# Designing a minibinder against proline–tRNA ligase

The target is a bacterial proline–tRNA ligase.

Target sequence: MGILEAKEYLKKWGRDRDVLEFNQSSATVEEAAKAANVEPARIAKTLAFRDKENGAMLIVTAGDVKIDNAKFKKEFGFKARMLSHEETFEITGHPVGGVCPFGLKSDIPVYLDVSLKRFKTVLPACGSGNSAIELTCEELELYAKSKRWVDACR

Starting binder sequence: DLEEIRRELRALAERLAREGVSEADQEQFFRDRDALAKRLPDGDDRNDIMELGEDLFMPVMLAAARQ

The predicted pose of the binder on its target:
Amino acid sequence: MGILEAKEYLKKWGRDRDVLEFNQSSATVEEAAKAANVEPARIAKTLAFRDKENGAMLIVTAGDVKIDNAKFKKEFGFKARMLSHEETFEITGHPVGGVCPFGLKSDIPVYLDVSLKRFKTVLPACGSGNSAIELTCEELELYAKSKRWVDACR
Amino acid sequence: DLEEIRRELRALAERLAREGVSEADQEQFFRDRDALAKRLPDGDDRNDIMELGEDLFMPVMLAAARQ
Repeated sequence: MGILEAKEYLKKWGRDRDVLEFNQSSATVEEAAKAANVEPARIAKTLAFRDKENGAMLIVTAGDVKIDNAKFKKEFGFKARMLSHEETFEITGHPVGGVCPFGLKSDIPVYLDVSLKRFKTVLPACGSGNSAIELTCEELELYAKSKRWVDACR
Repeated sequence: DLEEIRRELRALAERLAREGVSEADQEQFFRDRDALAKRLPDGDDRNDIMELGEDLFMPVMLAAARQ
């Protein structure tokens, strides 16, 4: 299950308690209000792509940018192919809309896009469409066990 | 054809916003996004539709949280 695995993973740094959950039955009013008031650009997207040799990879980007297919190919050496809803769940253990680099089902390479560096903090999802965590770029780099920063968006 | 697919996807996001945002509704939205994207050949346009679905989903979920 996506959010439970993400929270368990984040316990390593004591951050599981900082995950914001937006559904009315489980989230505090404060948590929902905070997430709802963040600029869209700071709400980070975690996008899943086919990697070489039938694997997968993740790229975390700012919310106001889009993958540039030419930049992606320059960065990685192959053409971008986004994973379907089913492929994403099978490989990451997270539903699309809640994909995050935390609590992944397998050892998937994670890359961070330089678009995130414009902000002091960003809010990636945490395993469900109703969750997020506010992190600095330094925290994200550490918790995601990222491979490197990339420039793949426009 | 591409503009028609974009229009259909935006209509799906509007439906998600109107009818509720249960986990089942979220899953159906992405299944429908995938079906729309498959009408395009593998390539840049398909990727654009896949990512557009992600971009349309986020505001719907945040708006629902305010309610």

All structures and binding changes described here are computational predictions, unconfirmed by measurement.

## The far end of helix 3

Round 1, E27K/F57L/Q67R, gives a predicted loss against the starting sequence. The binder's Phe57 lies against the target's Gly97 and Gly129, whereas leucine only grazes Gly97. Glycines leave backbone exposed, which a flat ring probably covers better. Binder positions 27 and 67 make little or no contact either way.

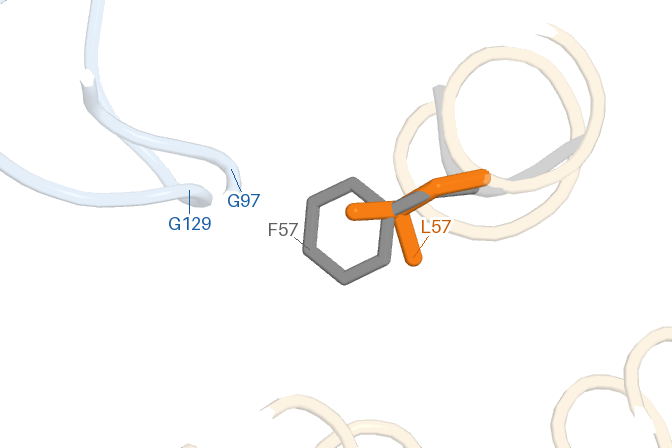
F57L near the target's Gly97 and Gly129, with the old side chain gray, the new one orange and target residues blue. Dashes in these pictures mark polar contacts in a single prediction; only those that persist from model to model count as bonds in the text.

In round 2, L52I/M61Y/R66H, the modelled interface deteriorates sharply. The binder's Met61 rests against target Gly129, and its Arg66 against target Ala36; neither replacement keeps that contact. Position 52 has no steady partner. The binder also shifts, breaking the salt bridges from its Asp55 to the target's Lys45 and Lys66, which may explain much of the loss.

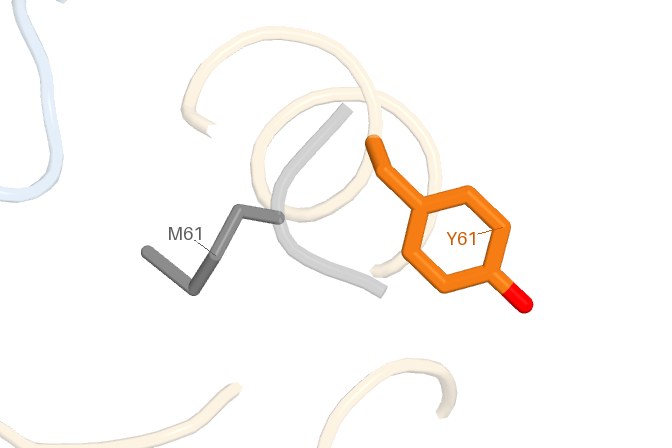
M61Y, with the old binder superimposed on the new pose.

## The face of helix 2

Round 3, E27A/F30L/D34L, is predicted to bind far worse. The binder's Asp34 accepts a hydrogen bond from the backbone of target His85, which a leucine side chain cannot do. At binder position 30, leucine still meets the target's His85 and Val96 but misses Gly97, which phenylalanine reaches. Position 27 stays peripheral, and the binder shifts.

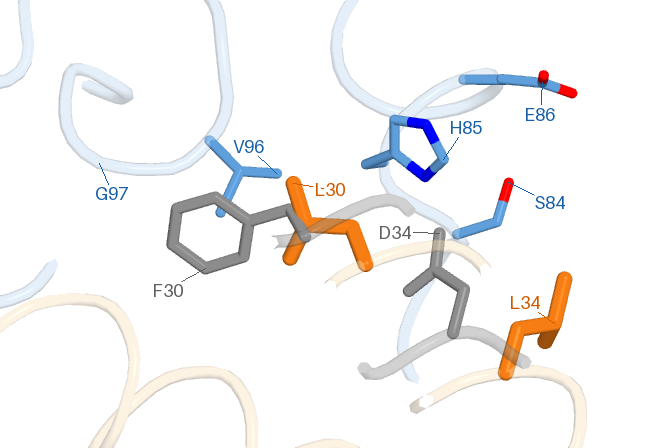
F30L/D34L beside the target's Ser84, His85, Val96 and Gly97.

## The start and middle of helix 3

Round 4, V21T/G43Q/E54L, yields a predicted gain and becomes the parent sequence. The binder's new Gln43 reaches target Arg81, where glycine offers no steady contact. Its Leu54 leans on target Lys45, whereas Glu54 lies against target Leu47. Leucine may suit the hydrocarbon stem of lysine, but no substitution can be credited alone. Position 21 makes no steady contact here.

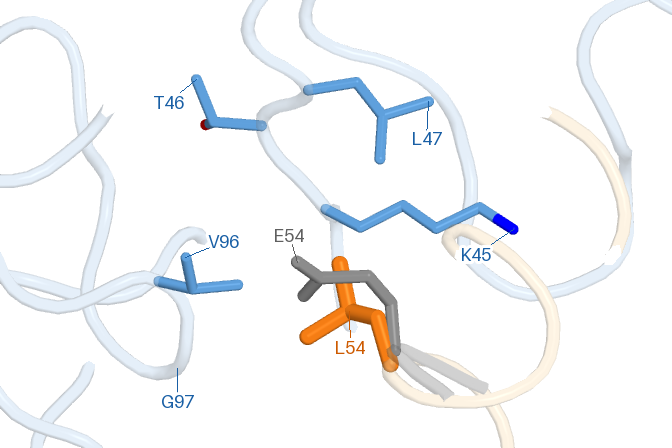
E54L among the target's Lys45, Leu47, Val96 and Gly97.

Round 5, D44Q/E51D/F57Q, brings a large predicted loss. The binder's Glu51 forms a salt bridge with target Lys45, hydrogen-bonds to the backbone of target Ile67 and nestles among the target's Leu47, Lys66 and Met82. The shorter aspartate keeps only the salt bridge, suggesting that reach matters. Binder Gln57 also loosens its hold on the target's glycines, while position 44 still touches target Asn69.

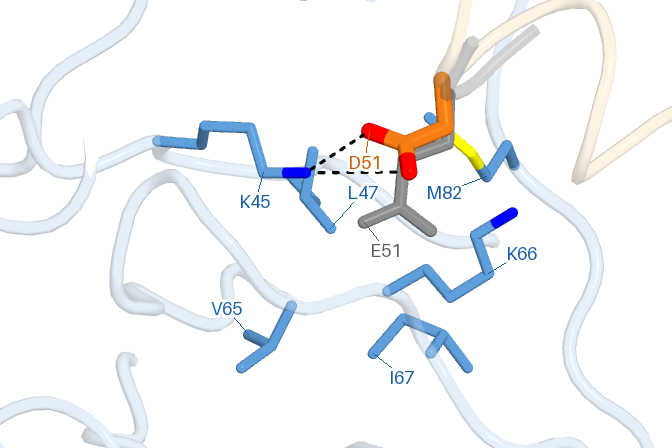
E51D near the target's Lys45, Leu47, Lys66, Ile67 and Met82.

With Q26N/D34L/L54D in round 6, the modelled interface deteriorates greatly. Binder Leu34 again forfeits the bond to the backbone of target His85. Binder Asp54 leaves target Lys45 and only brushes the target's Leu47 and Met82, nonpolar neighbours that probably accommodate a charge poorly. Position 26 is marginal in both forms.

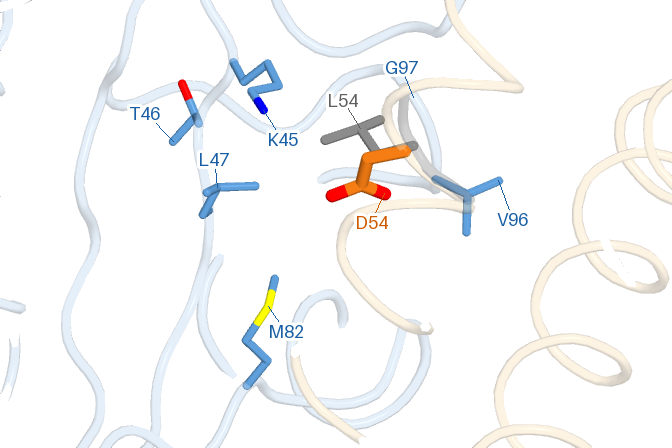
L54D beside the target's Lys45, Leu47 and Met82.

Round 7, Q43E/E51R/M58L, is predicted to bind much worse. Binder Arg51 loses the links to the target's Lys45 and Ile67 and puts positive charge beside target Lys66. The binder's Asn47 and Asp48 also lose their hydrogen bonds to target Asn69. A new salt bridge from binder Glu43 to target Arg81, and closer contact between binder Leu58 and target Ile43, apparently cannot compensate.

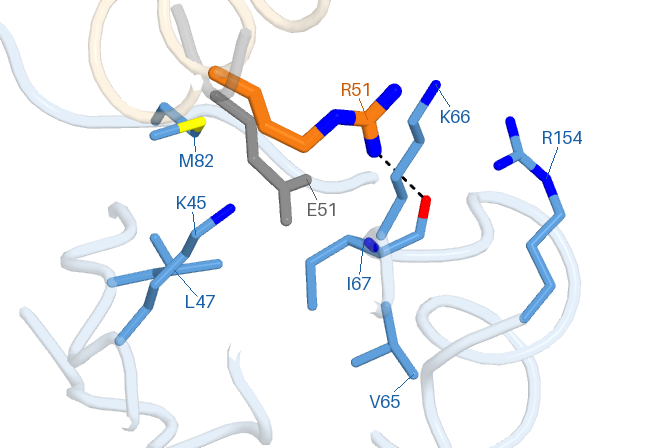
E51R near the target's Lys45, Lys66, Ile67 and Arg154.

## Around the rim

In round 8, R31V leaves predicted binding essentially unchanged and is not carried forward. Valine sits against target His85, which arginine only skims, so closer contact here seems to add little.

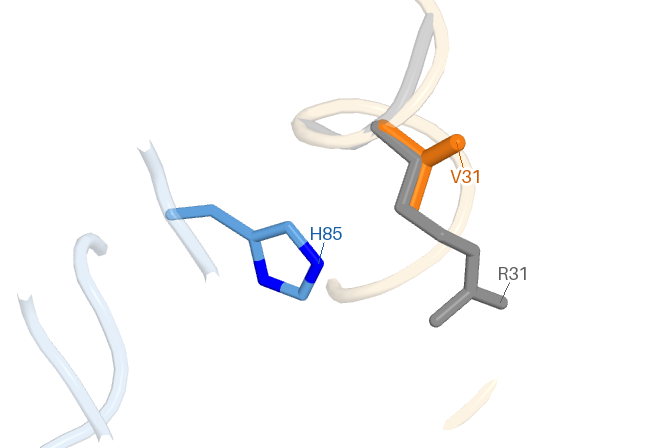
R31V next to the target's His85.

Round 9, Q43Y/F57W/A65P, produces a predicted loss. Binder Tyr43 retains contact with target Arg81, and binder Trp57 with the target's Gly97 and Gly129. Proline at position 65, however, gives up alanine's contact with target Phe22, and binder Glu51 slips off target Leu47. Proline may distort the end of the helix, although its effect is not isolated.

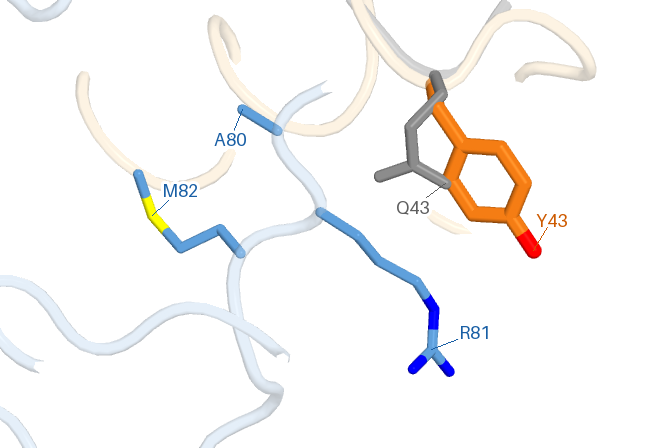
Q43Y beside the target's Ala80, Arg81 and Met82.

With P59K in round 10, the modelled interface improves, and this variant becomes the parent sequence. Neither residue contacts the target steadily, so the effect is probably indirect: replacing proline restores a backbone hydrogen-bond donor and may regularize helix 3. The binder's Met58 now meets target Lys45, and its Arg66 bonds to the backbone of target Ala35. Meanwhile, its Glu51 and Leu62 lose contact with the target's Met82 and Phe22, respectively.

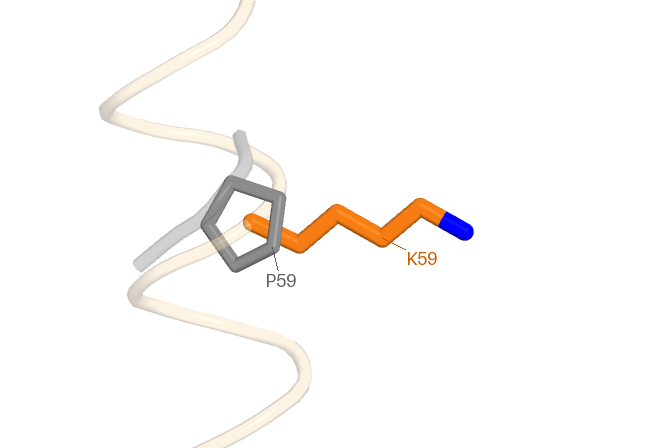
P59K on the binder.

## The polar centre and its neighbours

Round 11, E51Q, makes no appreciable difference to predicted binding, so the parent sequence stays. Glutamine loses the salt bridge to target Lys45 but keeps the hydrogen bond to the backbone of target Ile67. Read alongside round 5, this suggests that length and hydrogen bonding matter more here than negative charge.

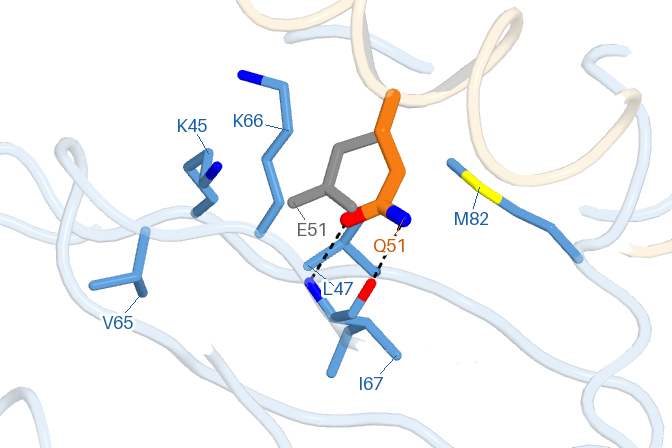
E51Q among the target's Lys45, Lys66, Ile67 and Met82.

A large predicted loss follows N47D/E51R/A64Y in round 12. The variant cannot be placed reliably, so its contacts are unknown. In the parent sequence, Asn47 hydrogen-bonds to the target's Asn69 and the backbone of its Ala80 and Met82. Aspartate lacks the amide donor and may break this network, while arginine may be repelled by the target's lysines. The replaced binder Ala64 only grazes target Asn23.

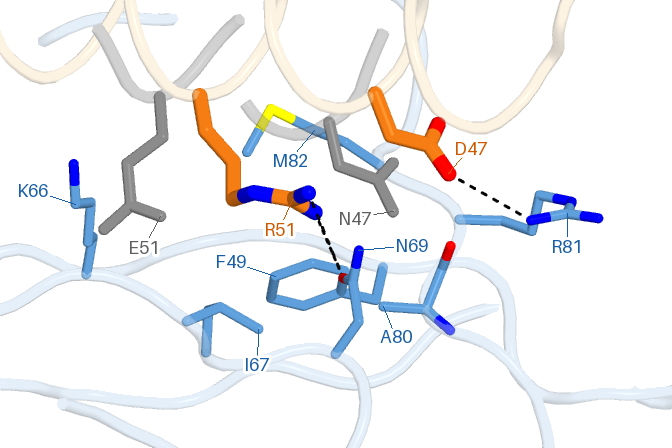
N47D/E51R with the target's Lys66, Ile67, Asn69, Ala80 and Met82.

Round 13, D44N, is predicted to bind about as well as the parent sequence and is not kept. Both side chains rest against target Asn69, so the charge appears dispensable.

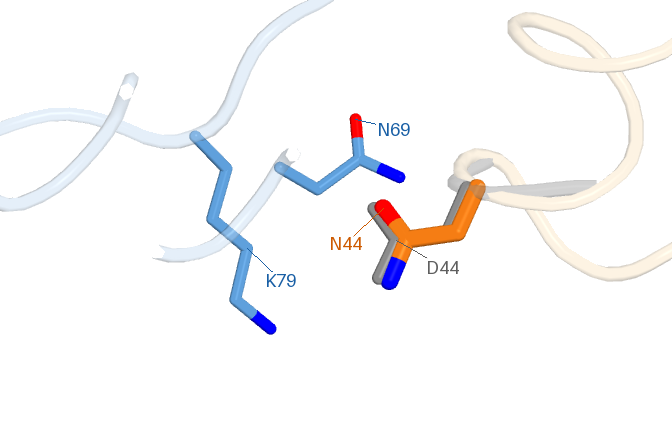
D44N near the target's Asn69 and Lys79.

In round 14, E23M/E51K/L54W, the modelled interface deteriorates severely. No dependable binding arrangement emerges. In the parent sequence, Glu51 and Leu54 both meet target Lys45, so lysine may introduce repulsion and tryptophan crowding. Binder Glu23 has no steady contact to lose.

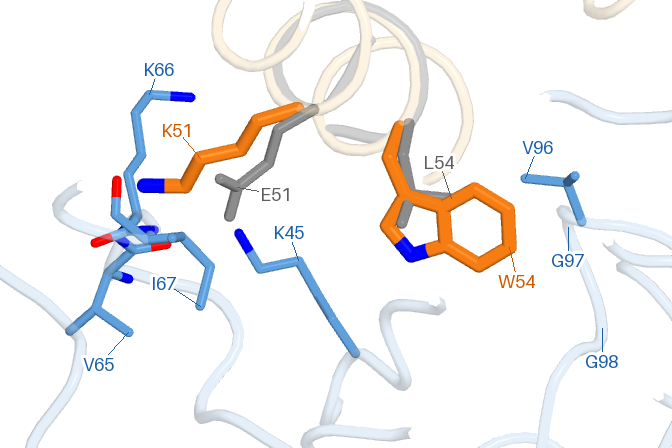
E51K/L54W, overlaid on the parent's pose, near the target's Lys45, Lys66 and Gly97.

Round 15, E51K/L52V/L62V, gives a large predicted loss. Again the binder's placement is uncertain. In the parent sequence, Leu52 brushes target Lys66 and Leu62 lies against target Ile43, so shortening them could contribute. Still, every variant with a positive residue at position 51 fares badly, making repulsion a plausible shared cause.

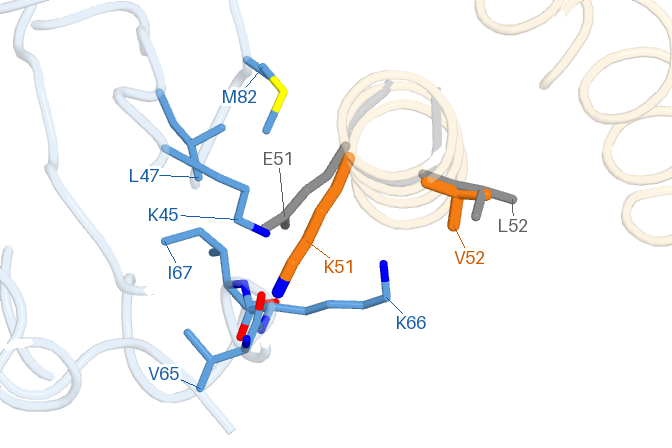
E51K/L52V, overlaid on the parent's pose, near the target's Lys45, Lys66 and Ile67.

With M50L in round 16, predicted binding holds level, and the parent sequence is retained. Leucine takes over methionine's nonpolar contact with target Met82, suggesting that either fits. Binder Glu51 also reaches that residue, while binder Asp48 loses its hydrogen bond to target Asn69.

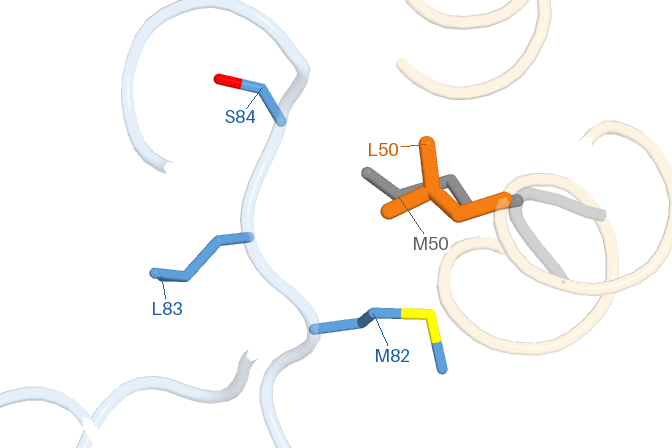
M50L beside the target's Met82, Leu83 and Ser84.

## The whole interface

The best design comes from round 10. It carries V21T/G43Q/E54L/P59K and is predicted to bind far better than the starting sequence.

Final binder sequence: DLEEIRRELRALAERLAREGTSEADQEQFFRDRDALAKRLPDQDDRNDIMELGLDLFMKVMLAAARQ

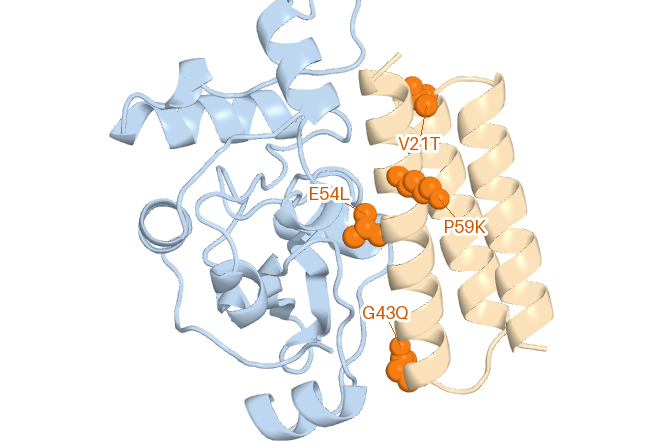
The final complex, with the target pale blue, the binder pale orange and side chains that differ from the start as orange spheres.

The predictions favor a binder whose helix 3 is free of proline and presents a polar centre. Position 51 suits glutamate or glutamine, long enough to reach the backbone of target Ile67. Binder Asn47 links to the target's Asn69, Ala80 and Met82, while binder Asp55 pairs with the target's Lys45 and Lys66. On helix 2, Asp34 accepts a hydrogen bond from the backbone of target His85.

Around these bonds, the favored binder has phenylalanines at 30 and 57 over target Gly97, methionine or leucine at 50, leucine at 54, and glutamine at 43 reaching target Arg81. Positions 31 and 44 tolerate the single substitutions tried.

The predictions argue against positive charge or a shorter side chain at 51, aspartate at 47 or 54, leucine at 34, and losing the rings at 30 and 57. These cautions are inferences, since each comes from substitutions made in combination.